The target was osmotically-inducible protein Y, from bacteria.

Target sequence: MRNSYRKWMIVMIMVTFMAGLMACQTPAGRSAGGVVDDSTITSKVKAKLFGDESLSGFAIDVDTFKGEVTLTGGVKTEADIQHATELAKQVEGVKNVNNFLKVKK

Starting antibody Fv, numbered sequentially along each chain: VH: EVQLVESGGGLVQPGGSLRLSCAASGFTSDRGITHWVRQAPGKGLEWVASISLGNDNTYYADSVKGRFTISADTSKNTAYLQMNSLRAEDTAVYYCARLDVVMTTLELTYYWGQGTLVTVSS VL: DIQMTQSPSSLSASVGDRVTITCRASQSFPSDLAWYQQKPGKAPKLLIYSSAILASGVPSRFSGSRSGTDFTLTISSLQPEDFATYYCQQMRRFLITFGEGTKVEIK

Structure prediction before any mutation:
Amino acid sequence: MRNSYRKWMIVMIMVTFMAGLMACQTPAGRSAGGVVDDSTITSKVKAKLFGDESLSGFAIDVDTFKGEVTLTGGVKTEADIQHATELAKQVEGVKNVNNFLKVKK
Amino acid sequence: EVQLVESGGGLVQPGGSLRLSCAASGFTSDRGITHWVRQAPGKGLEWVASISLGNDNTYYADSVKGRFTISADTSKNTAYLQMNSLRAEDTAVYYCARLDVVMTTLELTYYWGQGTLVTVSS
Amino acid sequence: DIQMTQSPSSLSASVGDRVTITCRASQSFPSDLAWYQQKPGKAPKLLIYSSAILASGVPSRFSGSRSGTDFTLTISSLQPEDFATYYCQQMRRFLITFGEGTKVEIK
């Protein structure tokens, strides 16, 4: 991977740092019945992808920040890219899916 | 009820070979990721290899590439670690571990065996 | 490759103390971090997964949190059975990295 990839990894690390700060804290607006936190969203999205026949064998990274899910990694087909977004959106609390999946072999 | 049992450990000379087995029972899914993780005496945990049961993709730590091969036989619910060209630094307890999903709750779970000892010495 | 720097390497504490252990990811974008407890001669036991989710059957005195690339395991009131070695574990693209471990000893 070229120097450009390392620079983009640094930017992604900074975004993850901000997401981590927000995702791991108890929000001031927390209520007994309402808030689905980012760790739960991440876990449920991973479970959906892991349980899917076409996606379960592929290394997909899932990260969540304030309901914004980011998917990175490789899948088999272009249709799998769209399918992963559809599954992620089914999880309660997901506001948007940023899909950076790429087709691998 | 869910169980992972490692076997195949023992004493072997440097340059020798062993095959470890990880027998799984009680799992409700044929999908999963099986890992081998080792722990040298008095040391921390070190990942060795992984296999995705859905597509047989394999992944290896640099320290074992070219010497170790992970495989699976889903009809026997068993994963294997073939270890060739063994060295003294491969001496460790070898655990198998499996990531699985409880589909009714979408919870991720990790199961570990109790380990099998591999000793590489003359 | 992702490096996990775990600190401290050891600590001494008394029953009832609040204990904090930290793992820092070097440069990667970890999608999952787990915390394990291991006692001598035993397999690791999962405590926390997805940075903050308590595994089934684990006492509520254990908690996990994340701040950027820093991940923290907290034991709010240490009990006699909690004297053990603790490891963080990160997995990205099925490549797994463990922290070096933190030994929690009785003071």

All structures and binding outcomes here were predicted by computer, and none was measured.

## Design 1: VL S31H and F94I

VL Ser31 in CDR-L1 hydrogen-bonded to target Lys46 and Asp61, and VL Phe94 in CDR-L3 lay against target Phe58 and Ala59. With both replaced, predicted affinity was maintained, and the starting design remained the parent sequence. The pose shifted, leaving His31 without a steady contact and Ile94 on Phe58 alone. VH Ile33 and VL Met91 also reached Phe58, perhaps offsetting the losses.

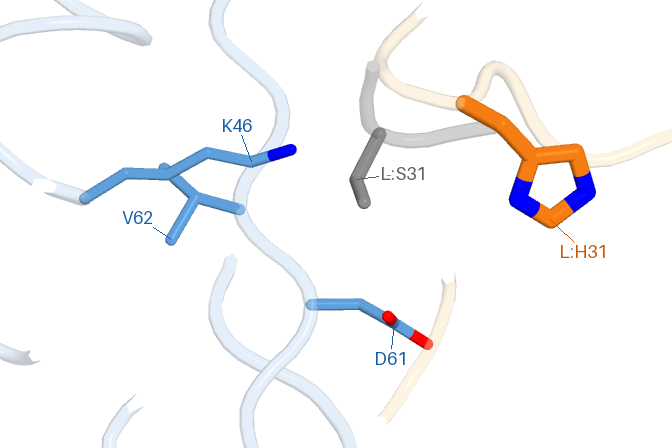
VL S31H near target Lys46, Asp61 and Val62, with the old side chain gray, the new one orange and the target blue. The close-ups each come from a single predicted structure, whose polar contacts are dashed; the text follows the consensus of the predictions, so the two can differ.

## Design 2: VL S50T and I53G

In CDR-L2, VL Ser50 grazed target Ser39 and Ser43, while VL Ile53 rested on Ser39. The resulting binder was predicted to be as tight as the parent sequence and was not kept. In a shifted pose, Gly53 lost the contact, but the slightly bulkier Thr50 settled against Ser43, possibly an even trade along this helix.

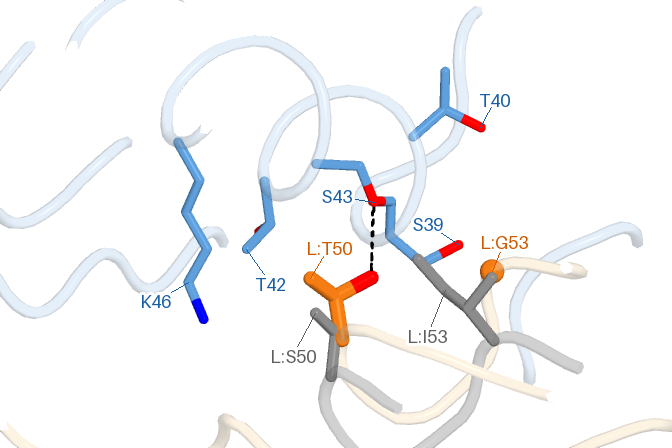
VL S50T and I53G beside target Ser39, Thr42 and Ser43.

## Design 3: VH R31N and VL A52S

VH Arg31 in CDR-H1 lay against target Glu53, and VL Ala52 brushed target Ser39. The predicted change in binding was a decrease, so the pair was dropped. No reliable pose emerged. Asparagine lacks arginine's reach and charge and may suit the acidic Glu53 less well, although A52S could also have contributed.

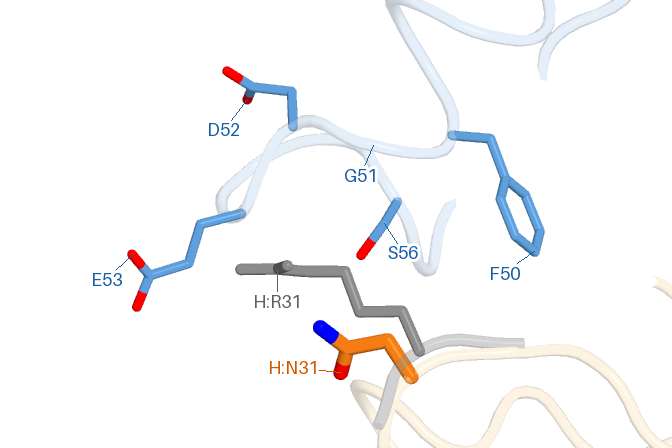
VH R31N overlaid on the parent pose, near target Gly51, Asp52 and Glu53.

## Design 4: VH R31N and VL S50G

The replacement of VH Arg31, the neighbor of target Glu53, was now paired with removal of the VL Ser50 side chain near target Ser39 and Ser43. The modelled complex was likely looser than with the parent sequence, which stood. Again the binder could not be placed with confidence. Two losses sharing R31N cast suspicion on it without isolating it.

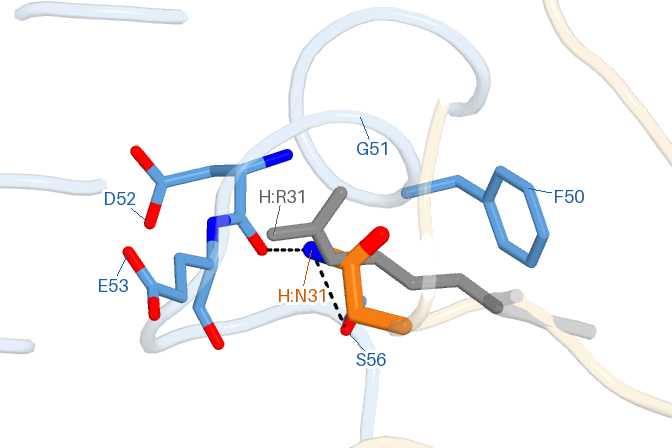
VH R31N with target Phe50, Glu53 and Ser56.

## Design 5: VH L106M and VL S31F

VH Leu106 in CDR-H3 lay across target Lys44, Ala47 and Lys48, and VL Ser31 hydrogen-bonded to target Lys46 and Asp61. With these replacements, the complex was expected to be as stable as before, and neither was adopted. The pose moved, with Met106 keeping Ala47 and Lys48 and Phe31 meeting target Asp63. Methionine seemed a fair hydrophobic substitute, and the Ser31 hydrogen bonds again looked dispensable.

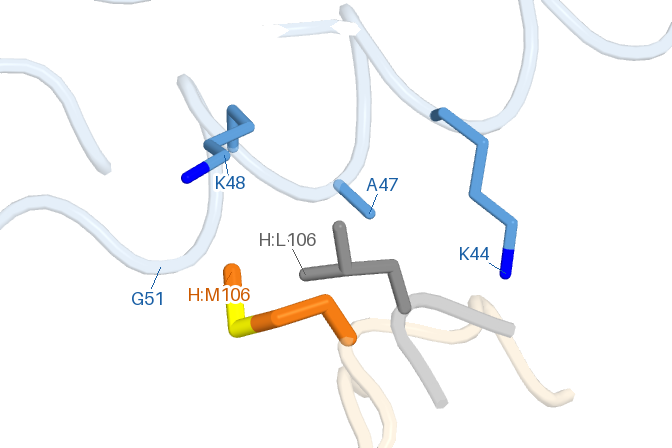
VH L106M against target Lys44, Ala47 and Lys48.

## Design 6: VH M103L and T109V

In CDR-H3, VH Met103 covered target Gly51, while VH Thr109 had no lasting contact. The variant's affinity was estimated to be close to that of the parent sequence, which was retained. Despite a pose shift, Leu103 still covered Gly51 and Val109 stayed clear of the target. Glycine leaves the helix backbone exposed, and either hydrophobic side chain could apparently lie there.

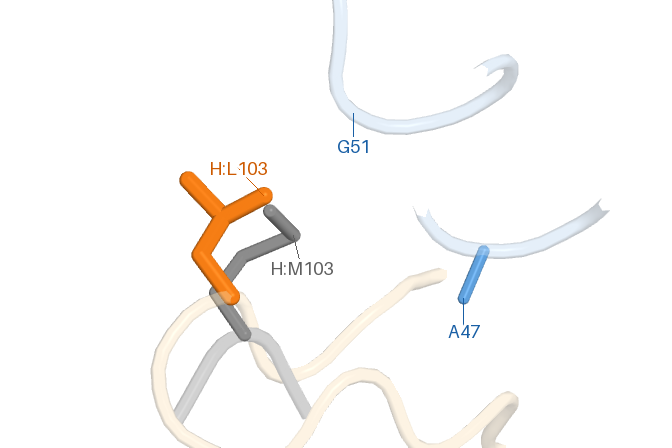
VH M103L beside target Ala47 and Gly51.

## Design 7: VH L99Y and VL D32N

VH Leu99 in CDR-H3 pressed against target Phe50, and VL Asp32 in CDR-L1 formed a salt bridge with target Lys46. The variant's predicted affinity decreased, and it was discarded. Its placement was uncertain. Asparagine cannot supply the charge for that bridge, and tyrosine may have crowded Phe50, so either replacement could have been responsible.

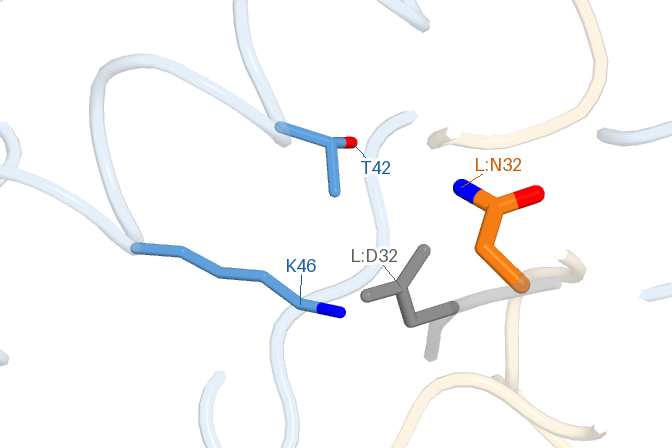
VL D32N overlaid on the parent pose, near target Thr42 and Lys46.

## Design 8: VH G32A and Y110W

VH Gly32 in CDR-H1 only skimmed target Phe50, and VH Tyr110 in CDR-H3 made no steady contact. This binder was predicted to be tighter than the parent sequence and took its place. Neither new residue added a contact, but the pose shifted, bringing VH Leu108 onto Phe50 and moving VH Arg31 off target Glu53. The benefit may have been indirect, since alanine restricts the backbone and tryptophan could alter loop packing.

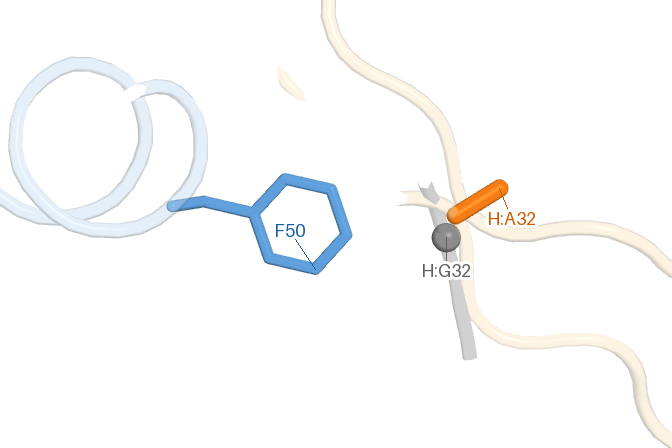
VH G32A next to target Phe50.

## Design 9: VH R31S and E107I

In the new parent sequence, VH Arg31 hydrogen-bonded to the backbone of target Gly51 and touched Ser56, while VH Glu107 grazed target Ala47. The computed change in binding was a large decrease, and the pair was rejected. No dependable pose was found. Serine was probably too short to stand in for arginine, though exchanging a charge for a branched hydrophobic group in CDR-H3 may also have mattered.

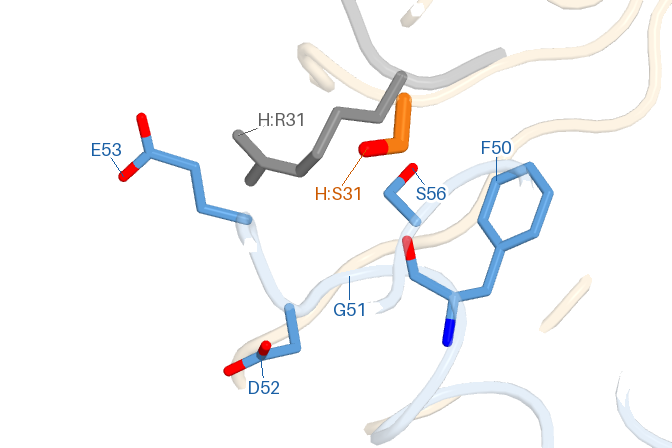
VH R31S overlaid on the parent pose, near target Gly51, Glu53 and Ser56.

## Design 10: VH T109N and VL R93Q

VH Thr109 had no stable contact, whereas VL Arg93 in CDR-L3 lay on target Ala59 and formed a salt bridge with Asp61. The modelled complex was likely no different in strength, so the parent sequence stayed. Asn109 remained off the interface, Gln93 only brushed target Phe50, Ser56, Phe58 and Ile60, and VH Arg31 regained target Glu53. The lost bridge may have been worth little, as exposed charge pairs compete with water.

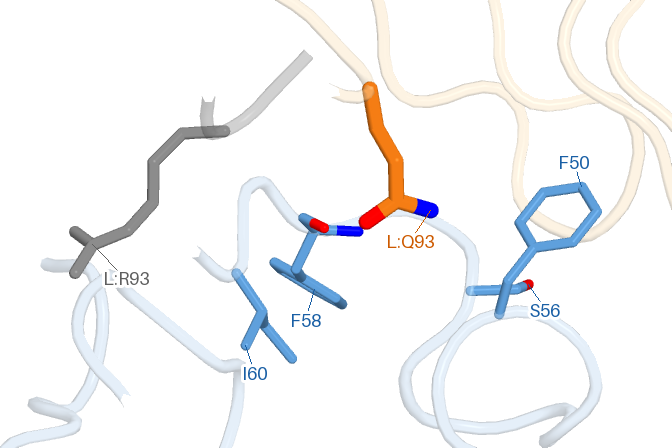
VL R93Q near target Phe50, Phe58 and Ile60, with the old binder overlaid on the new pose.

## Design 11: VH R31K and VL S51A

VH Arg31 contacted target Gly51 and Ser56, and VL Ser51 lightly touched target Ser39. Given both replacements, the complex was predicted to be equally stable, and they were not carried forward. Ala51 made no steady contact. Lys31 gave up the backbone hydrogen bond but touched target Phe50, Gly51 and Ser56 and formed a salt bridge with Glu53. Unlike asparagine and serine, lysine preserved length and positive charge, which seemed to be what this position needed.

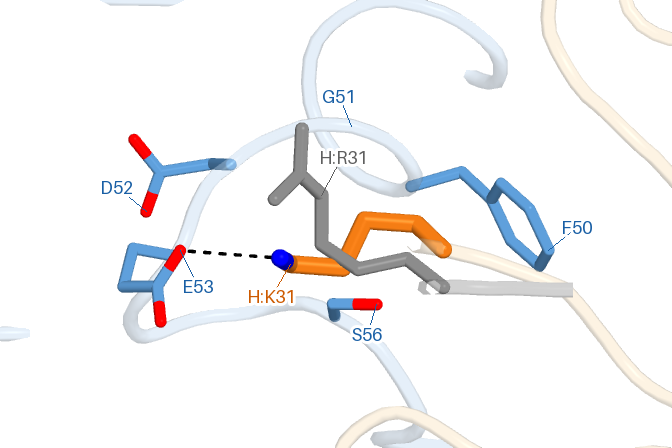
VH R31K among target Phe50, Gly51, Glu53 and Ser56.

## Design 12: VH R31S and V101Y

VH Arg31 reached target Gly51 and Ser56, and VH Val101 in CDR-H3 sat against target Ala47 and Phe50. Affinity was estimated to be far lower than that of the parent sequence, which was kept. The prediction gave no trustworthy pose. Tyrosine may have been too large for valine's place on the helix, but R31S had already accompanied a large loss, so the cost of V101Y remained unknown.

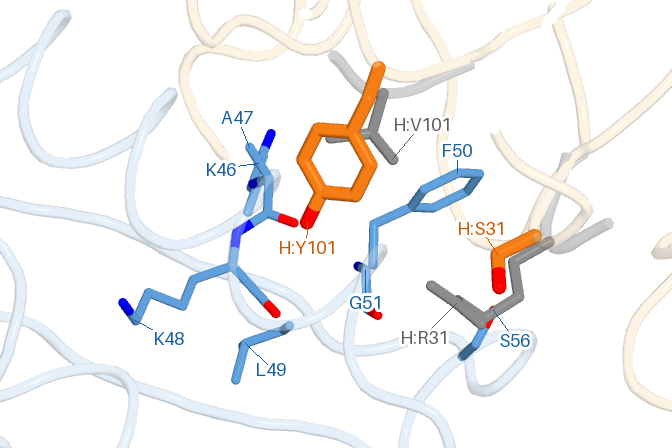
VH V101Y and R31S overlaid on the parent pose, near target Ala47, Phe50, Gly51 and Ser56.

## Design 13: VL D32N and R92A

VL Asp32 formed a salt bridge with target Lys46, and VL Arg92 formed another with target Asp61. Predicted affinity decreased, and the variant was set aside. Asn32 still touched Lys46 without a charge pair, and Ala92 scarcely reached Asp61. VL Phe94 left target Gly57, and new hydrogen bonds from VH Asn57 to Gly57 and from the VL Arg93 backbone to Asp61 apparently did not compensate. Both D32N designs had lost ground, suggesting that the Lys46 bridge mattered.

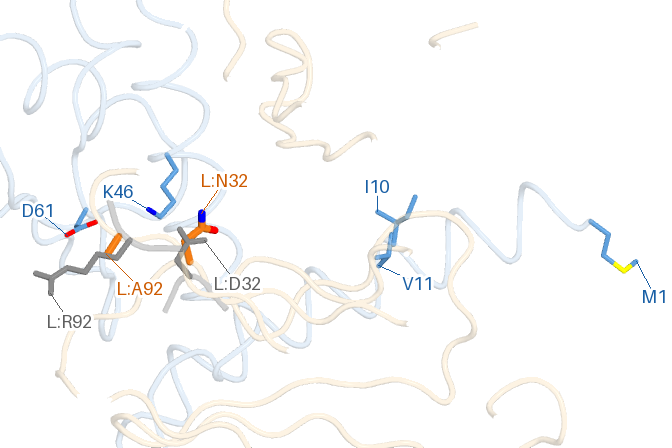
VL D32N and R92A with target Lys46 and Asp61.

## Design 14: VH L99F and D100E

VH Leu99 rested on target Phe50, which VH Asp100 only grazed. The binder was predicted to be looser than the parent sequence and went no further. Phe99 and Glu100 kept those contacts and the VL Arg93 backbone bonded to target Asp61, but VH Leu108 came off Phe50. Together with the L99Y design, this hinted that an aromatic ring at VH 99 disturbed the packing, although neither was tested alone.

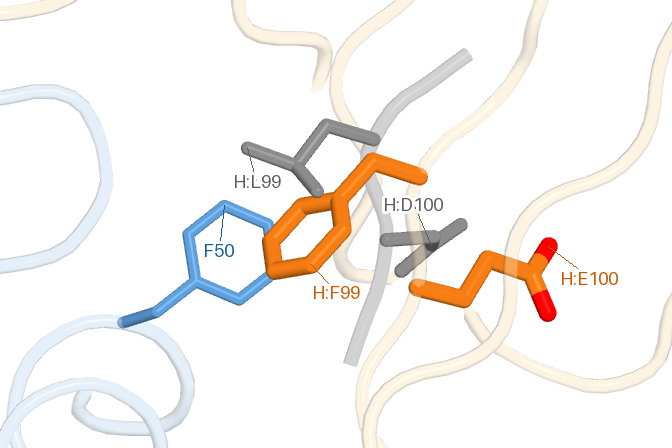
VH L99F and D100E beside target Phe50.

## Design 15: VL Y49F and L95P

The framework residue VL Tyr49 brushed target Ser43, and VL Leu95 in CDR-L3 had no persistent contact. The predicted change in binding was a steep decrease, and both replacements were dropped. The complex had no well-defined pose, and such slight original contacts did not explain the loss. Proline may have distorted CDR-L3, or the tyrosine hydroxyl may have had a supporting role.

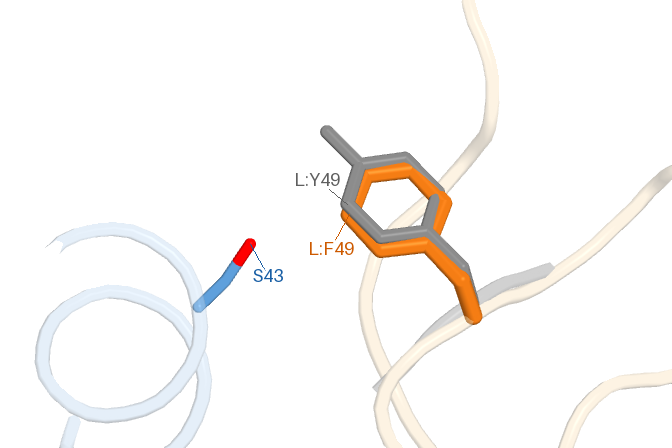
VL Y49F overlaid on the parent pose, near target Ser43.

## Design 16: VH S52A and VL R93V

VH Ser52 in CDR-H2 skimmed target Gly57, while VL Arg93 touched target Ala59 and paired with Asp61. The modelled complex was likely about as tight as with the parent sequence, which remained in place. After a pose shift, Ala52 grazed target Ser56 and Gly57, and Val93 grazed target Phe50. VH Asn57 hydrogen-bonded to the Gly57 backbone, and VH Arg31 met target Glu53. Once more, the Arg93 salt bridge appeared expendable.

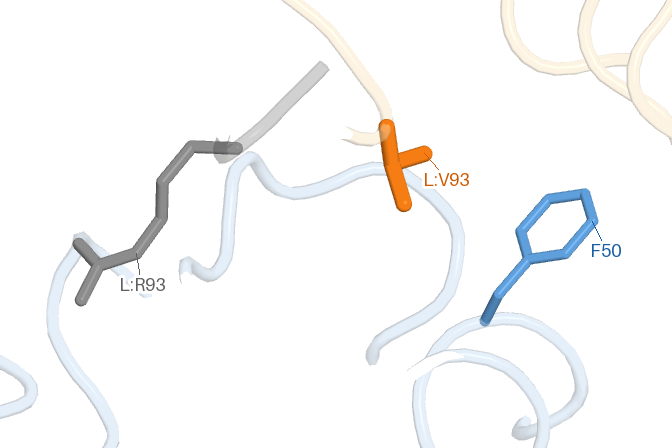
VL R93V near target Phe50, with the old binder overlaid on the new pose.

## Design 17: VL R93G and L95R

VL Arg93 lay on target Ala59 and bridged to Asp61, and VL Leu95 made no steady contact. With these replacements, the complex was expected to be more stable, and the design became the parent sequence. In the shifted pose, the Gly93 backbone hydrogen-bonded to Asp61, VL Arg92 lost its salt bridge there, and Arg95 stayed off the target. Glycine's flexibility may have let the loop fit this strand as glutamine and valine had not, but an indirect effect of L95R was also possible.

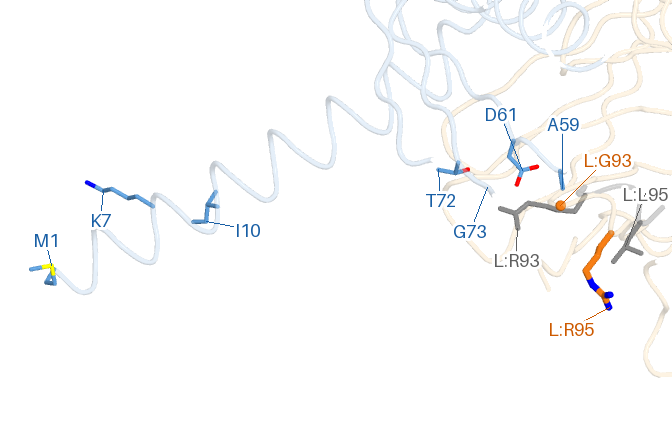
VL R93G and L95R near target Ala59 and Asp61.

## Design 18: VH T109N and VL I53V

VH Thr109 was clear of the target, and VL Ile53 rested on target Ser39. Affinity was estimated to be higher than that of the parent sequence, and both replacements were kept. Asn109 made no lasting contact, and Val53 held on to Ser39. As the pose shifted, VL Tyr49 and Ser50 closed on target Ser43, and VH Ser52 hydrogen-bonded to the target Gly57 backbone. VH Arg31 left target Gly51 and Ser56, and VH Ile33 left target Phe50. Valine may have allowed a closer approach while preserving the contact that glycine had lost, although T109N could have shared in the gain.

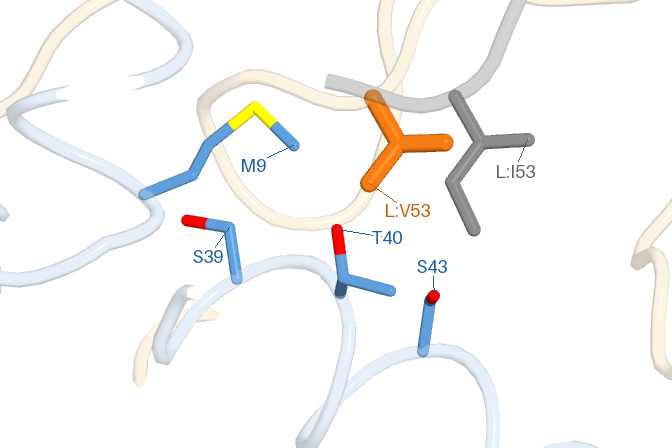
VL I53V beside target Ser39, Thr40 and Ser43.

## The resulting sequence

Design 18 was the best overall, carrying VH G32A, T109N and Y110W and VL I53V, R93G and L95R. It was predicted to bind far better than the starting design, with moderate confidence in the interface.

Final sequence: VH: EVQLVESGGGLVQPGGSLRLSCAASGFTSDRAITHWVRQAPGKGLEWVASISLGNDNTYYADSVKGRFTISADTSKNTAYLQMNSLRAEDTAVYYCARLDVVMTTLELNWYWGQGTLVTVSS VL: DIQMTQSPSSLSASVGDRVTITCRASQSFPSDLAWYQQKPGKAPKLLIYSSAVLASGVPSRFSGSRSGTDFTLTISSLQPEDFATYYCQQMRGFRITFGEGTKVEIK

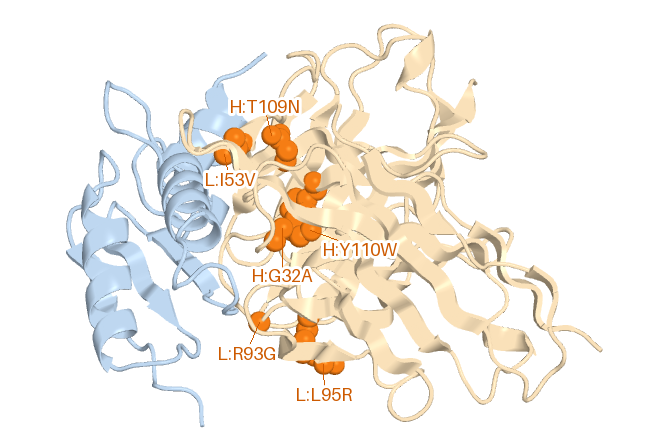
The final complex, with the target pale blue, the binder pale orange and side chains that differ from the start as orange spheres.

## What the predictions favored

The predictions favored hydrophobic cover on the target helix, centered on Ala47 and Phe50. Aliphatic VH Leu99, Val101, Met103, Leu106 and Leu108 supplied it, with VL Met91 and Phe94 also on Phe50. Leucine at VH 103 and methionine at VH 106 were tolerated.

Around that patch, they favored an acidic VL 32 facing target Lys46 and a long, basic VH 31 near target Glu53. At target Asp61, a backbone hydrogen bond from VL Gly93 served without the original salt bridges. VL Tyr49, Ser50 and Val53 fitted against target Ser39 and Ser43, VH Ser52 and Asn55 hydrogen-bonded to the target Gly57 backbone, and VL Arg66 paired with target Asp63.

Since replacements always came in pairs, the cautions were tentative. The predictions argued against short neutral residues at VH 31, aromatic rings at VH 99 or 101, loss of the charge at VL 32, and VL Y49F together with L95P.